The target is an acyl-CoA dehydrogenase from a Myxococcales bacterium, possibly just one domain of it.

Target sequence: MSSEHDISPLARRCERLADDLLIIASESPALDAPPQVVALYGKLREAVAERTGEAPLFAVPRFGAGGGGTYGELALFAGQLAEVSATHAPG

Starting minibinder sequence: DIMKLYLFLLYYLEIRSTIDDVKMSIERKESESIIEPYINLVKDLQKDFEDAYKEIKDDEEHKEIIKEIYEEYKKLMKKYEELLEKDQ

The two are predicted to dock like this:
């Protein structure tokens, strides 16, 4: 249990967020995501970074105070989180 | 307003996705320390979902889809609570 790295559930979570954001982005890709959506993305990014370190996430942004993105952008970035999480998940 | 509707929809989708993850973790017999954060996430999302609902419940333009989502959410939560009781 406490093997320190259980990325499989995290990878699934990232993938599902990406899929959920894509549903909205298919209708309104350029609509700015509200802070609550940015926070959801941010929590997952930090969880992935805790498992993988920052090096695999060099192209996956962190949003600071006042930062954010559109639903289309966050869907893309959440997909990148899912891919990083999956490639660091033990088989 | 469309921004509020999409936030409401996203919270529903996130609850559904997180519950699916809890179901999978139980099926895979993963430990409580792996499952518990997702159970807590469902609780947090449920609070956010109910708040988002309060913001859009009087939206006449989208009232039918809002009602459908809320009804599906109630069904989902009932099945989820039964799942948690069975796992005890």
């Amino acid at each position: 249990m406490s093997s320190e790295h259980d990325i499989s559930p995290l990878a699934r979570r990232c993938e599902r967020l990406a899929d959920d954001l894509l549903i909205i982005a298919s209708e309104s890709p350029a609509l700015d995501a509200p802070p609550q959506v940015v926070a959801l993305y941010g929590k997952l990014r930090e969880a992935v970074a805790e498992r993988t370190g920052e090096a695999p996430l060099f192209a996956v942004p962190r949003f600071g105070a006042g930062g954010g993105g559109t639903y289309g952008e966050l869907a893309l970035f959440a997909g990148q989180l899912a891919e990083v999480s999956a490639t660091h998940a033990p088989g | 307003d469309i921004m509020k509707l999409y936030l409401f929809l996203l919270y529903y989708l996130e609850i559904r996705s997180t519950i699916d993850d809890v179901k999978m973790s139980i099926e895979r017999k993963e430990s409580e320390s792996i499952i518990e954060p997702y159970i807590n996430l469902v609780k947090d999302l449920q609070k956010d979902f109910e708040d988002a609902y309060k913001e859009i419940k009087d939206d006449e333009e989208h009232k039918e889809i809002i009602k459908e989502i809320y009804e599906e959410y109630k069904k989902l939560m009932k099945k989820y609570e039964e799942l948690l009781e069975k796992d005890q």

All structures and outcomes here come from computation, not from laboratory measurement.

Which is predicted to bind more tightly, the L10E + E14A variant or the parent sequence?

Result: The parent sequence. In the binder's first helix, hydrophobic Leu10 becomes acidic and Glu14 loses its charge. Neither design has a reliable modelled position on the target, so contacts cannot explain the difference.

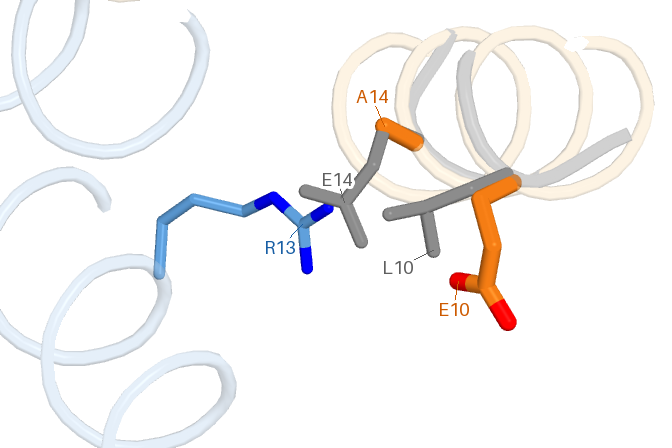
L10E + E14A near target Arg13, with the old binder overlaid on the new pose; close-ups show old side chains in gray, new ones in orange and target residues in blue. Dashes in these pictures mark polar contacts in a single prediction; the description keeps to bonds found in a majority of the models.

Could L7H + L45M boost the binder's predicted affinity?

Result: No, it likely stays level. Binder Leu7 in the first helix becomes a more polar histidine, and Leu45 in the second a flexible methionine. Placement remains uncertain, and the parent sequence is kept.

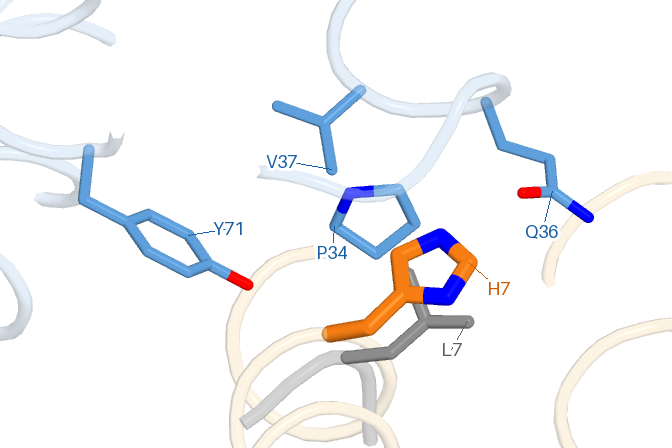
L7H with target Pro34, Gln36, Val37 and Tyr71.

Is E14G + D21N worth synthesizing for tighter binding?

Result: No, it is predicted to bind worse. The binder's first helix loses two negative charges and gains a glycine, which may loosen it. There is no dependable pose to check this against.

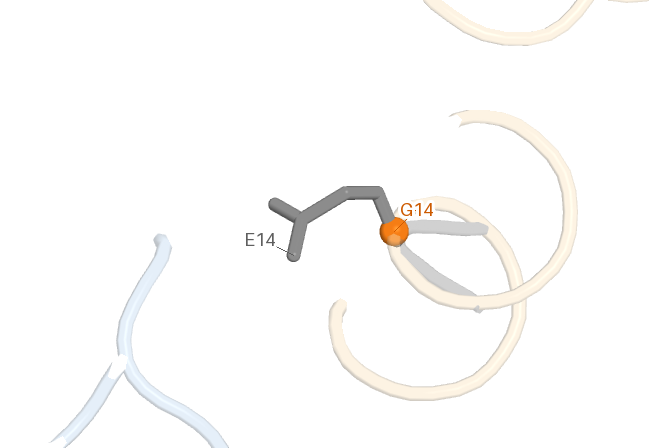
E14G, with the old binder overlaid on the new pose and no target residue near enough to draw.

Does L7N + S33E raise, lower or preserve predicted binding?

Result: It lowers it. Binder Leu7 becomes a polar asparagine, and Ser33 in the second helix becomes acidic. With the docking still unresolved, the cause is unclear.

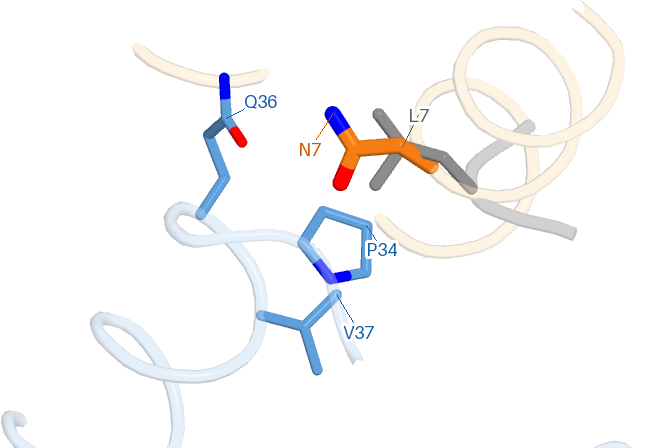
L7N with target Pro34, Gln36 and Val37.

Between L7F + Y11T and the parent sequence, which is expected to bind better?

Result: The parent sequence. The binder's first helix gains an aromatic ring at position 7 and loses one at position 11, without settling into a credible pose.

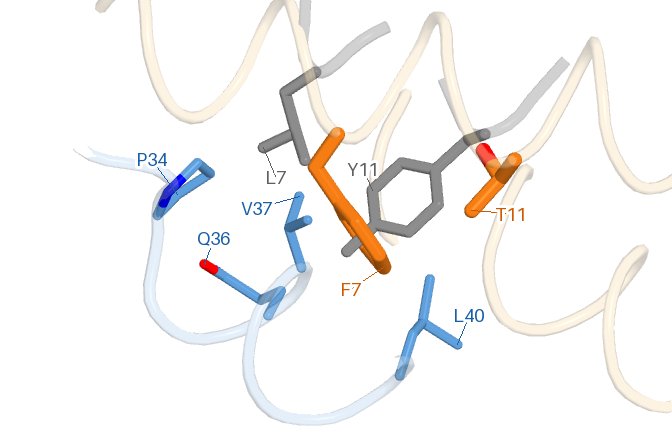
L7F + Y11T with target Pro34, Gln36, Val37 and Leu40.

Might L7I + L13M strengthen modelled binding?

Result: No, it likely weakens it. Both first-helix edits keep the binder's side chains hydrophobic and change only their shape. No trustworthy interface emerges to account for the loss.

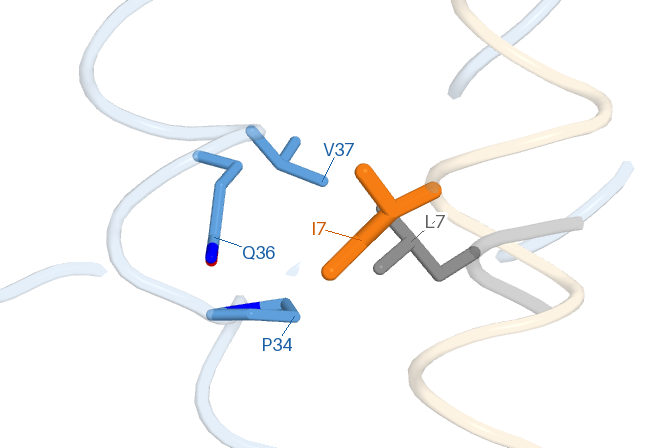
L7I with target Pro34, Gln36 and Val37.

Would E14K + D20Q be worth making for higher affinity?

Result: No, the prediction is weaker binding. Reversing the charge of binder Glu14 and neutralizing Asp20 makes the first helix more positive. That might suit an arginine-rich target poorly, but the placement is too uncertain to tell.

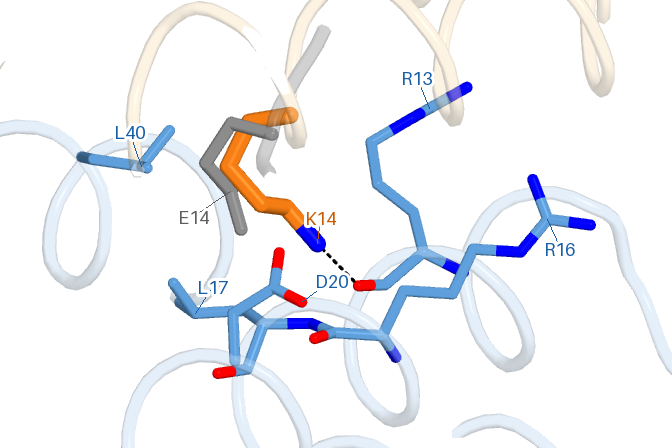
E14K with target Arg13, Arg16, Leu17, Asp20 and Leu40.

Is Y11S + D20Y predicted to raise, lower or preserve binding?

Result: To lower it. The binder's first helix gives up a tyrosine at position 11 and gains one in place of Asp20. Again there are no reliable contacts to interpret, and the starting design remains the parent sequence.

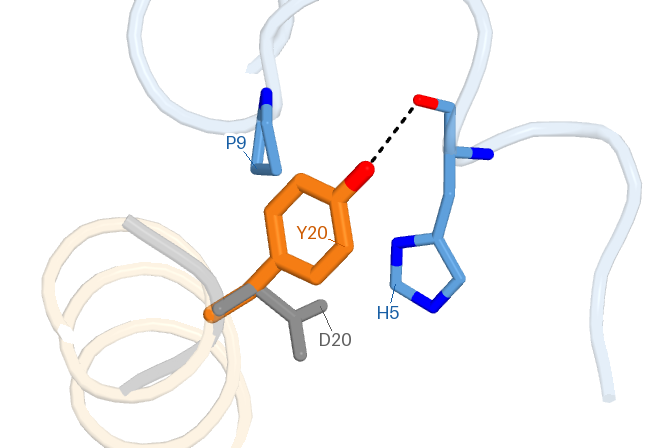
D20Y near target His5 and Pro9, with the old binder overlaid on the new pose.

Compare L10F + E14L with the parent sequence: which has the higher predicted affinity?

Result: The variant, by a large margin, and it becomes the parent sequence. A well-defined pose appears for the first time. Binder Phe10 nestles against target Leu17, Leu21, Ile24, Val37 and Leu40, a hydrophobic patch formed by two helices. Binder Leu14 only grazes target Asp20 and Leu40.

The broad ring plausibly fills the patch better than the original leucine or the charged glutamate tried earlier. That suggests Phe10 is the anchor, although this round does not separate the two edits.

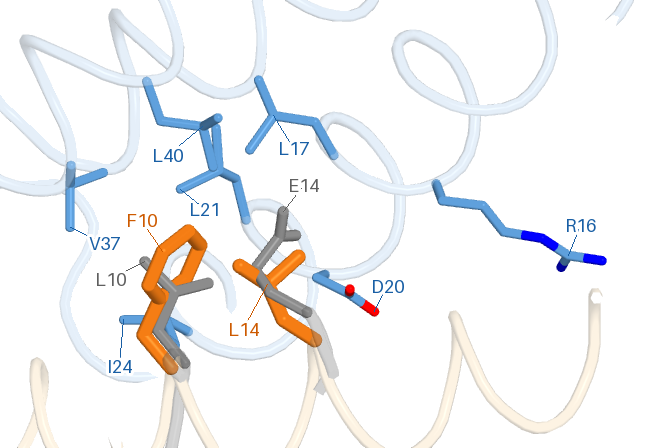
L10F + E14L with target Arg16, Leu17, Asp20, Leu21, Ile24, Val37 and Leu40.

Could R28Y + E30Q improve computed binding?

Result: No, it likely reduces it sharply, and the pose becomes unreliable. In the parent sequence, binder Arg28 at the end of the first helix lies near the like-charged target Arg12, while Glu30 in the binder's loop forms a salt bridge with that arginine. Losing the bridge may outweigh any relief from repulsion, or the tyrosine may fit poorly.

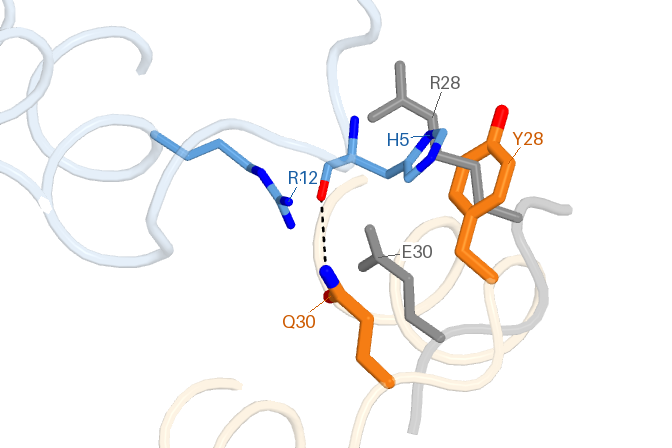
R28Y + E30Q with target His5 and Arg12.

If the goal is tighter binding, does Y6M + Y11F merit synthesis?

Result: No, it is predicted to bind far worse. Binder Tyr6 rests against target Ile24, Ser28, Leu31 and Tyr71 and hydrogen-bonds to Ser28, whereas binder Tyr11 merely brushes target Gln36. The variant has no dependable pose. Methionine lacks both the ring and the hydroxyl of Tyr6, making it the likelier cause, though neither edit is tested alone.

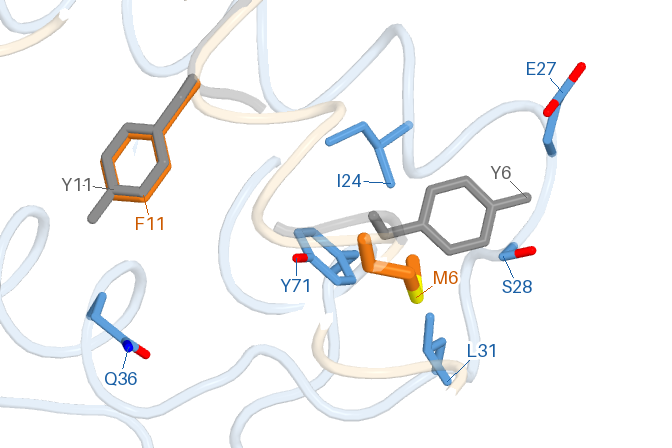
Y6M + Y11F overlaid on the earlier design's pose, with target Ile24, Glu27, Ser28, Leu31, Gln36 and Tyr71.

What does Y11L + L13K do to predicted binding: raise, lower or preserve it?

Result: It lowers it greatly, and the binder's placement becomes uncertain. Binder Leu13 lies against target Asp20, Ile23 and Ile24. Lysine could in principle pair with the aspartate, but its charge may sit badly beside the isoleucines. Binder Tyr11 is also replaced again, so it could matter more than its light contact with target Gln36 suggests.

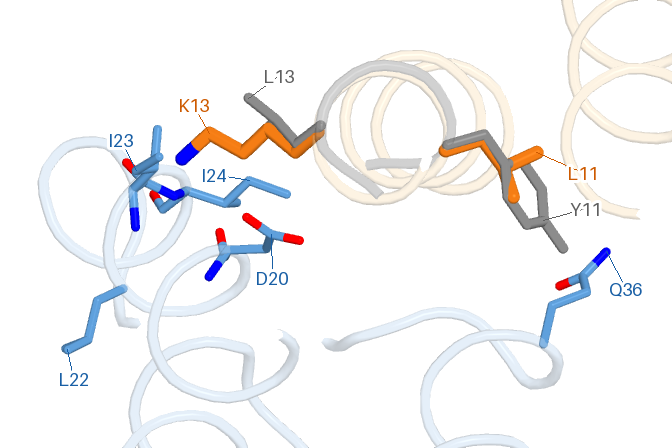
Y11L + L13K overlaid on the earlier design's pose, with target Asp20, Leu22, Ile23, Ile24 and Gln36.

Which should bind more tightly in the model, L14E + Y38F or the parent sequence?

Result: The variant, and both edits carry forward. Where binder Leu14 made only glancing contacts, the restored Glu14 forms a salt bridge with target Arg13 and a hydrogen bond involving backbone with target Asp20, despite lying near that residue's negative charge. In the binder's second helix, Tyr38 only skimmed target Pro9, Arg12 and Arg13, while Phe38 presses against Arg12.

Either edit could supply the gain. Leu14 is evidently dispensable here, which supports Phe10 as the main reason for the earlier jump.

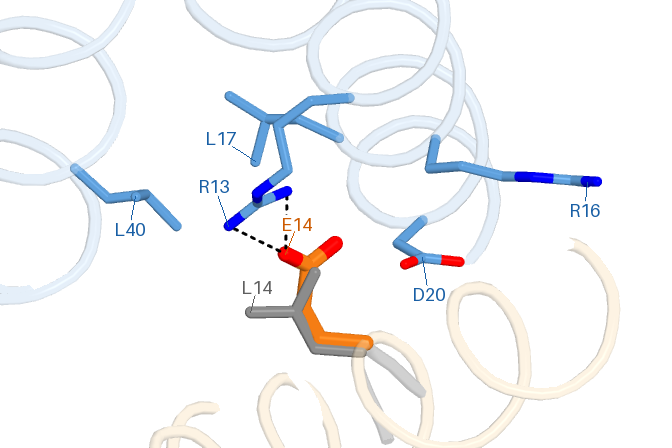
L14E with target Arg13, Arg16, Leu17, Asp20 and Leu40.

Can D21V + P37F boost predicted affinity?

Result: Yes, it likely does, and this becomes the parent sequence. Binder Val21 trades the salt bridges that Asp21 made with target Arg12 and Arg16 for packing against Pro9, Arg12 and Arg13. Binder Pro37 had no consistent contact, but Phe37 reaches from the second helix to target Lys43, Leu44 and Ala47. Arginine and lysine have hydrocarbon stems that can support such nonpolar groups, and removing proline may also steady the helix.

The pose shifts as well. Binder Phe10 adds contact with target Asp20, binder Ser17 and Thr18 engage target Arg13, and binder Tyr6 leaves target Ile24 and Ser28. The gain cannot be assigned to one edit.

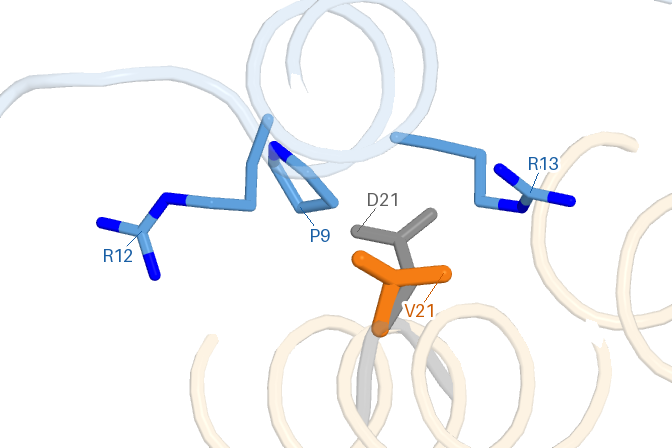
D21V with target Pro9, Arg12 and Arg13, the old binder overlaid on the new pose.

Is L7Y + M24E a good candidate to synthesize for tighter binding?

Result: No, it is expected to bind worse. Binder Tyr7 keeps the leucine's contact with target Pro34 and adds Val37. Binder Glu24 exchanges the methionine's packing on target Pro9 for salt bridges with Arg12 and Arg16.

Elsewhere, binder Ser31 and Ile34 pick up contacts near the target's N-terminus, but binder Glu14, Ser17 and Val21 lose packing on target Leu17, Arg13 and Arg12, respectively. The new interactions may not make up for a looser fit along the first helix.

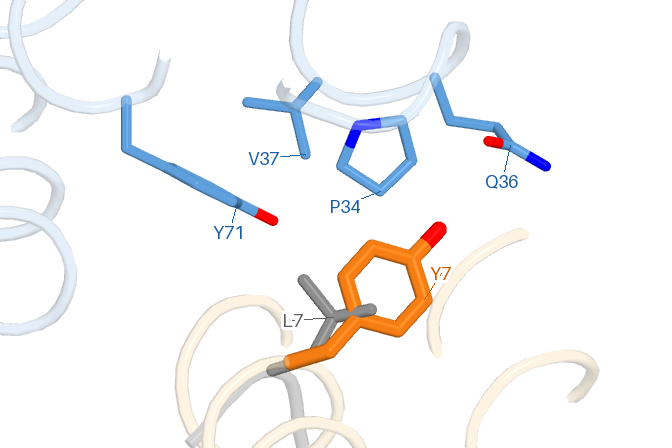
L7Y with target Pro34, Gln36, Val37 and Tyr71.

Does T18S + L41I raise, lower or preserve modelled binding?

Result: It preserves it, and the parent sequence stays. Binder Ser18 keeps the hydroxyl and the hydrogen bond to target Arg13. Binder Ile41 touches target Leu40 as the leucine did, and adds Lys43. Binder Tyr11 gains contact with target Val37 while binder Leu45 loses target Leu40, so these small changes may cancel.

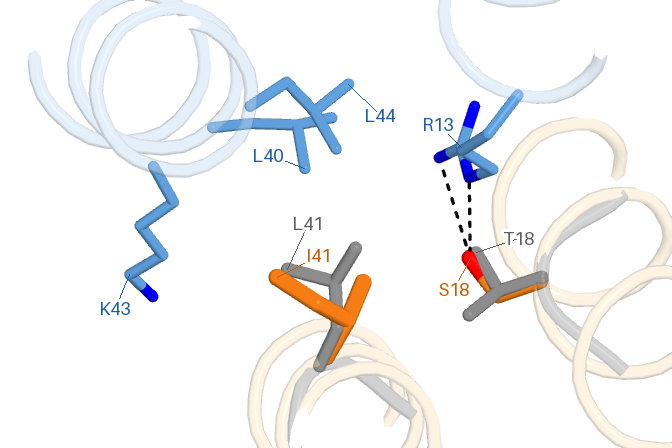
T18S + L41I with target Arg13, Leu40, Lys43 and Leu44.

Set T18S + K43E beside the parent sequence: which is predicted to bind more tightly?

Result: Neither; they look equivalent, and the edits are not kept. Binder Ser18 again hydrogen-bonds to target Arg13. Binder position 43, in the second helix, has no lasting target contact as lysine or glutamate, which probably explains why reversing its charge is tolerated.

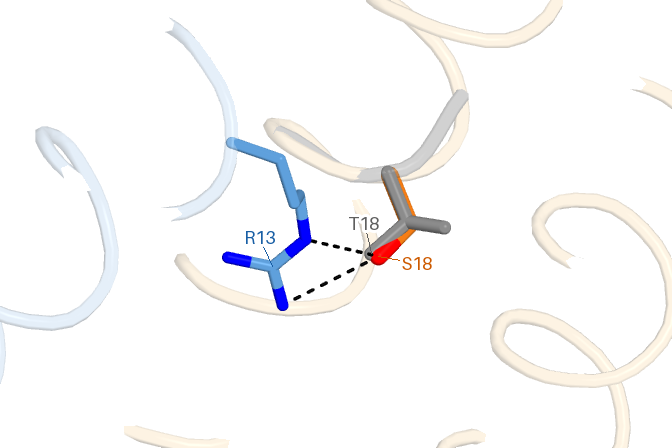
T18S with target Arg13.

The best design overall carries L10F + D21V + P37F + Y38F, with Glu14 back as it began. It has a confidently modelled interface and is predicted to bind far better than the starting design.

Final sequence: DIMKLYLFLFYYLEIRSTIDVVKMSIERKESESIIEFFINLVKDLQKDFEDAYKEIKDDEEHKEIIKEIYEEYKKLMKKYEELLEKDQ

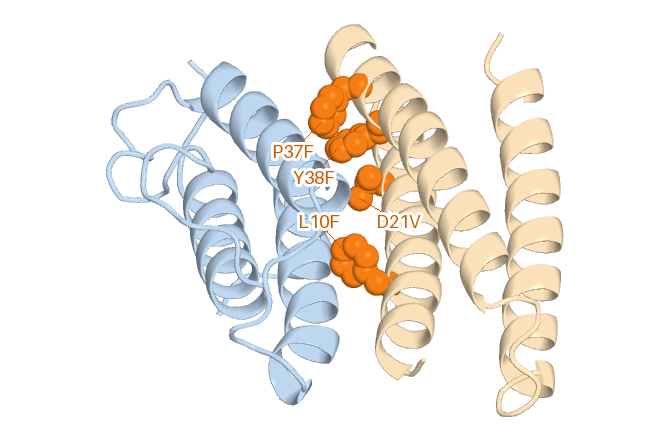
The whole final complex, with the target in pale blue, the binder in pale orange and side chains that differ from the start as orange spheres.

For this target, the predictions favor a large hydrophobic ring at binder position 10, seated among target Leu17, Leu21, Ile24, Val37 and Leu40. They favor nonpolar packing around it: binder Phe37 against target Lys43, Leu44 and Ala47, binder Val21 and Phe38 against target Pro9 and Arg13, and binder Met24 on Pro9. In the favored pose, target Arg13 also receives a salt bridge from an acid at binder position 14 and a hydrogen bond from position 18, where threonine or serine seems to serve.

Because edits come in pairs, these assignments are inferences, as are the cautions. The predictions argue against replacing binder Tyr6 together with Tyr11, putting a charge at position 13 while altering Tyr11, or removing the Arg28 and Glu30 pair. They also discourage chasing salt bridges to target Arg12 and Arg16 at the expense of packing, since designs with nonpolar residues at binder positions 21 and 24 rank above the compared designs with an acid at either site.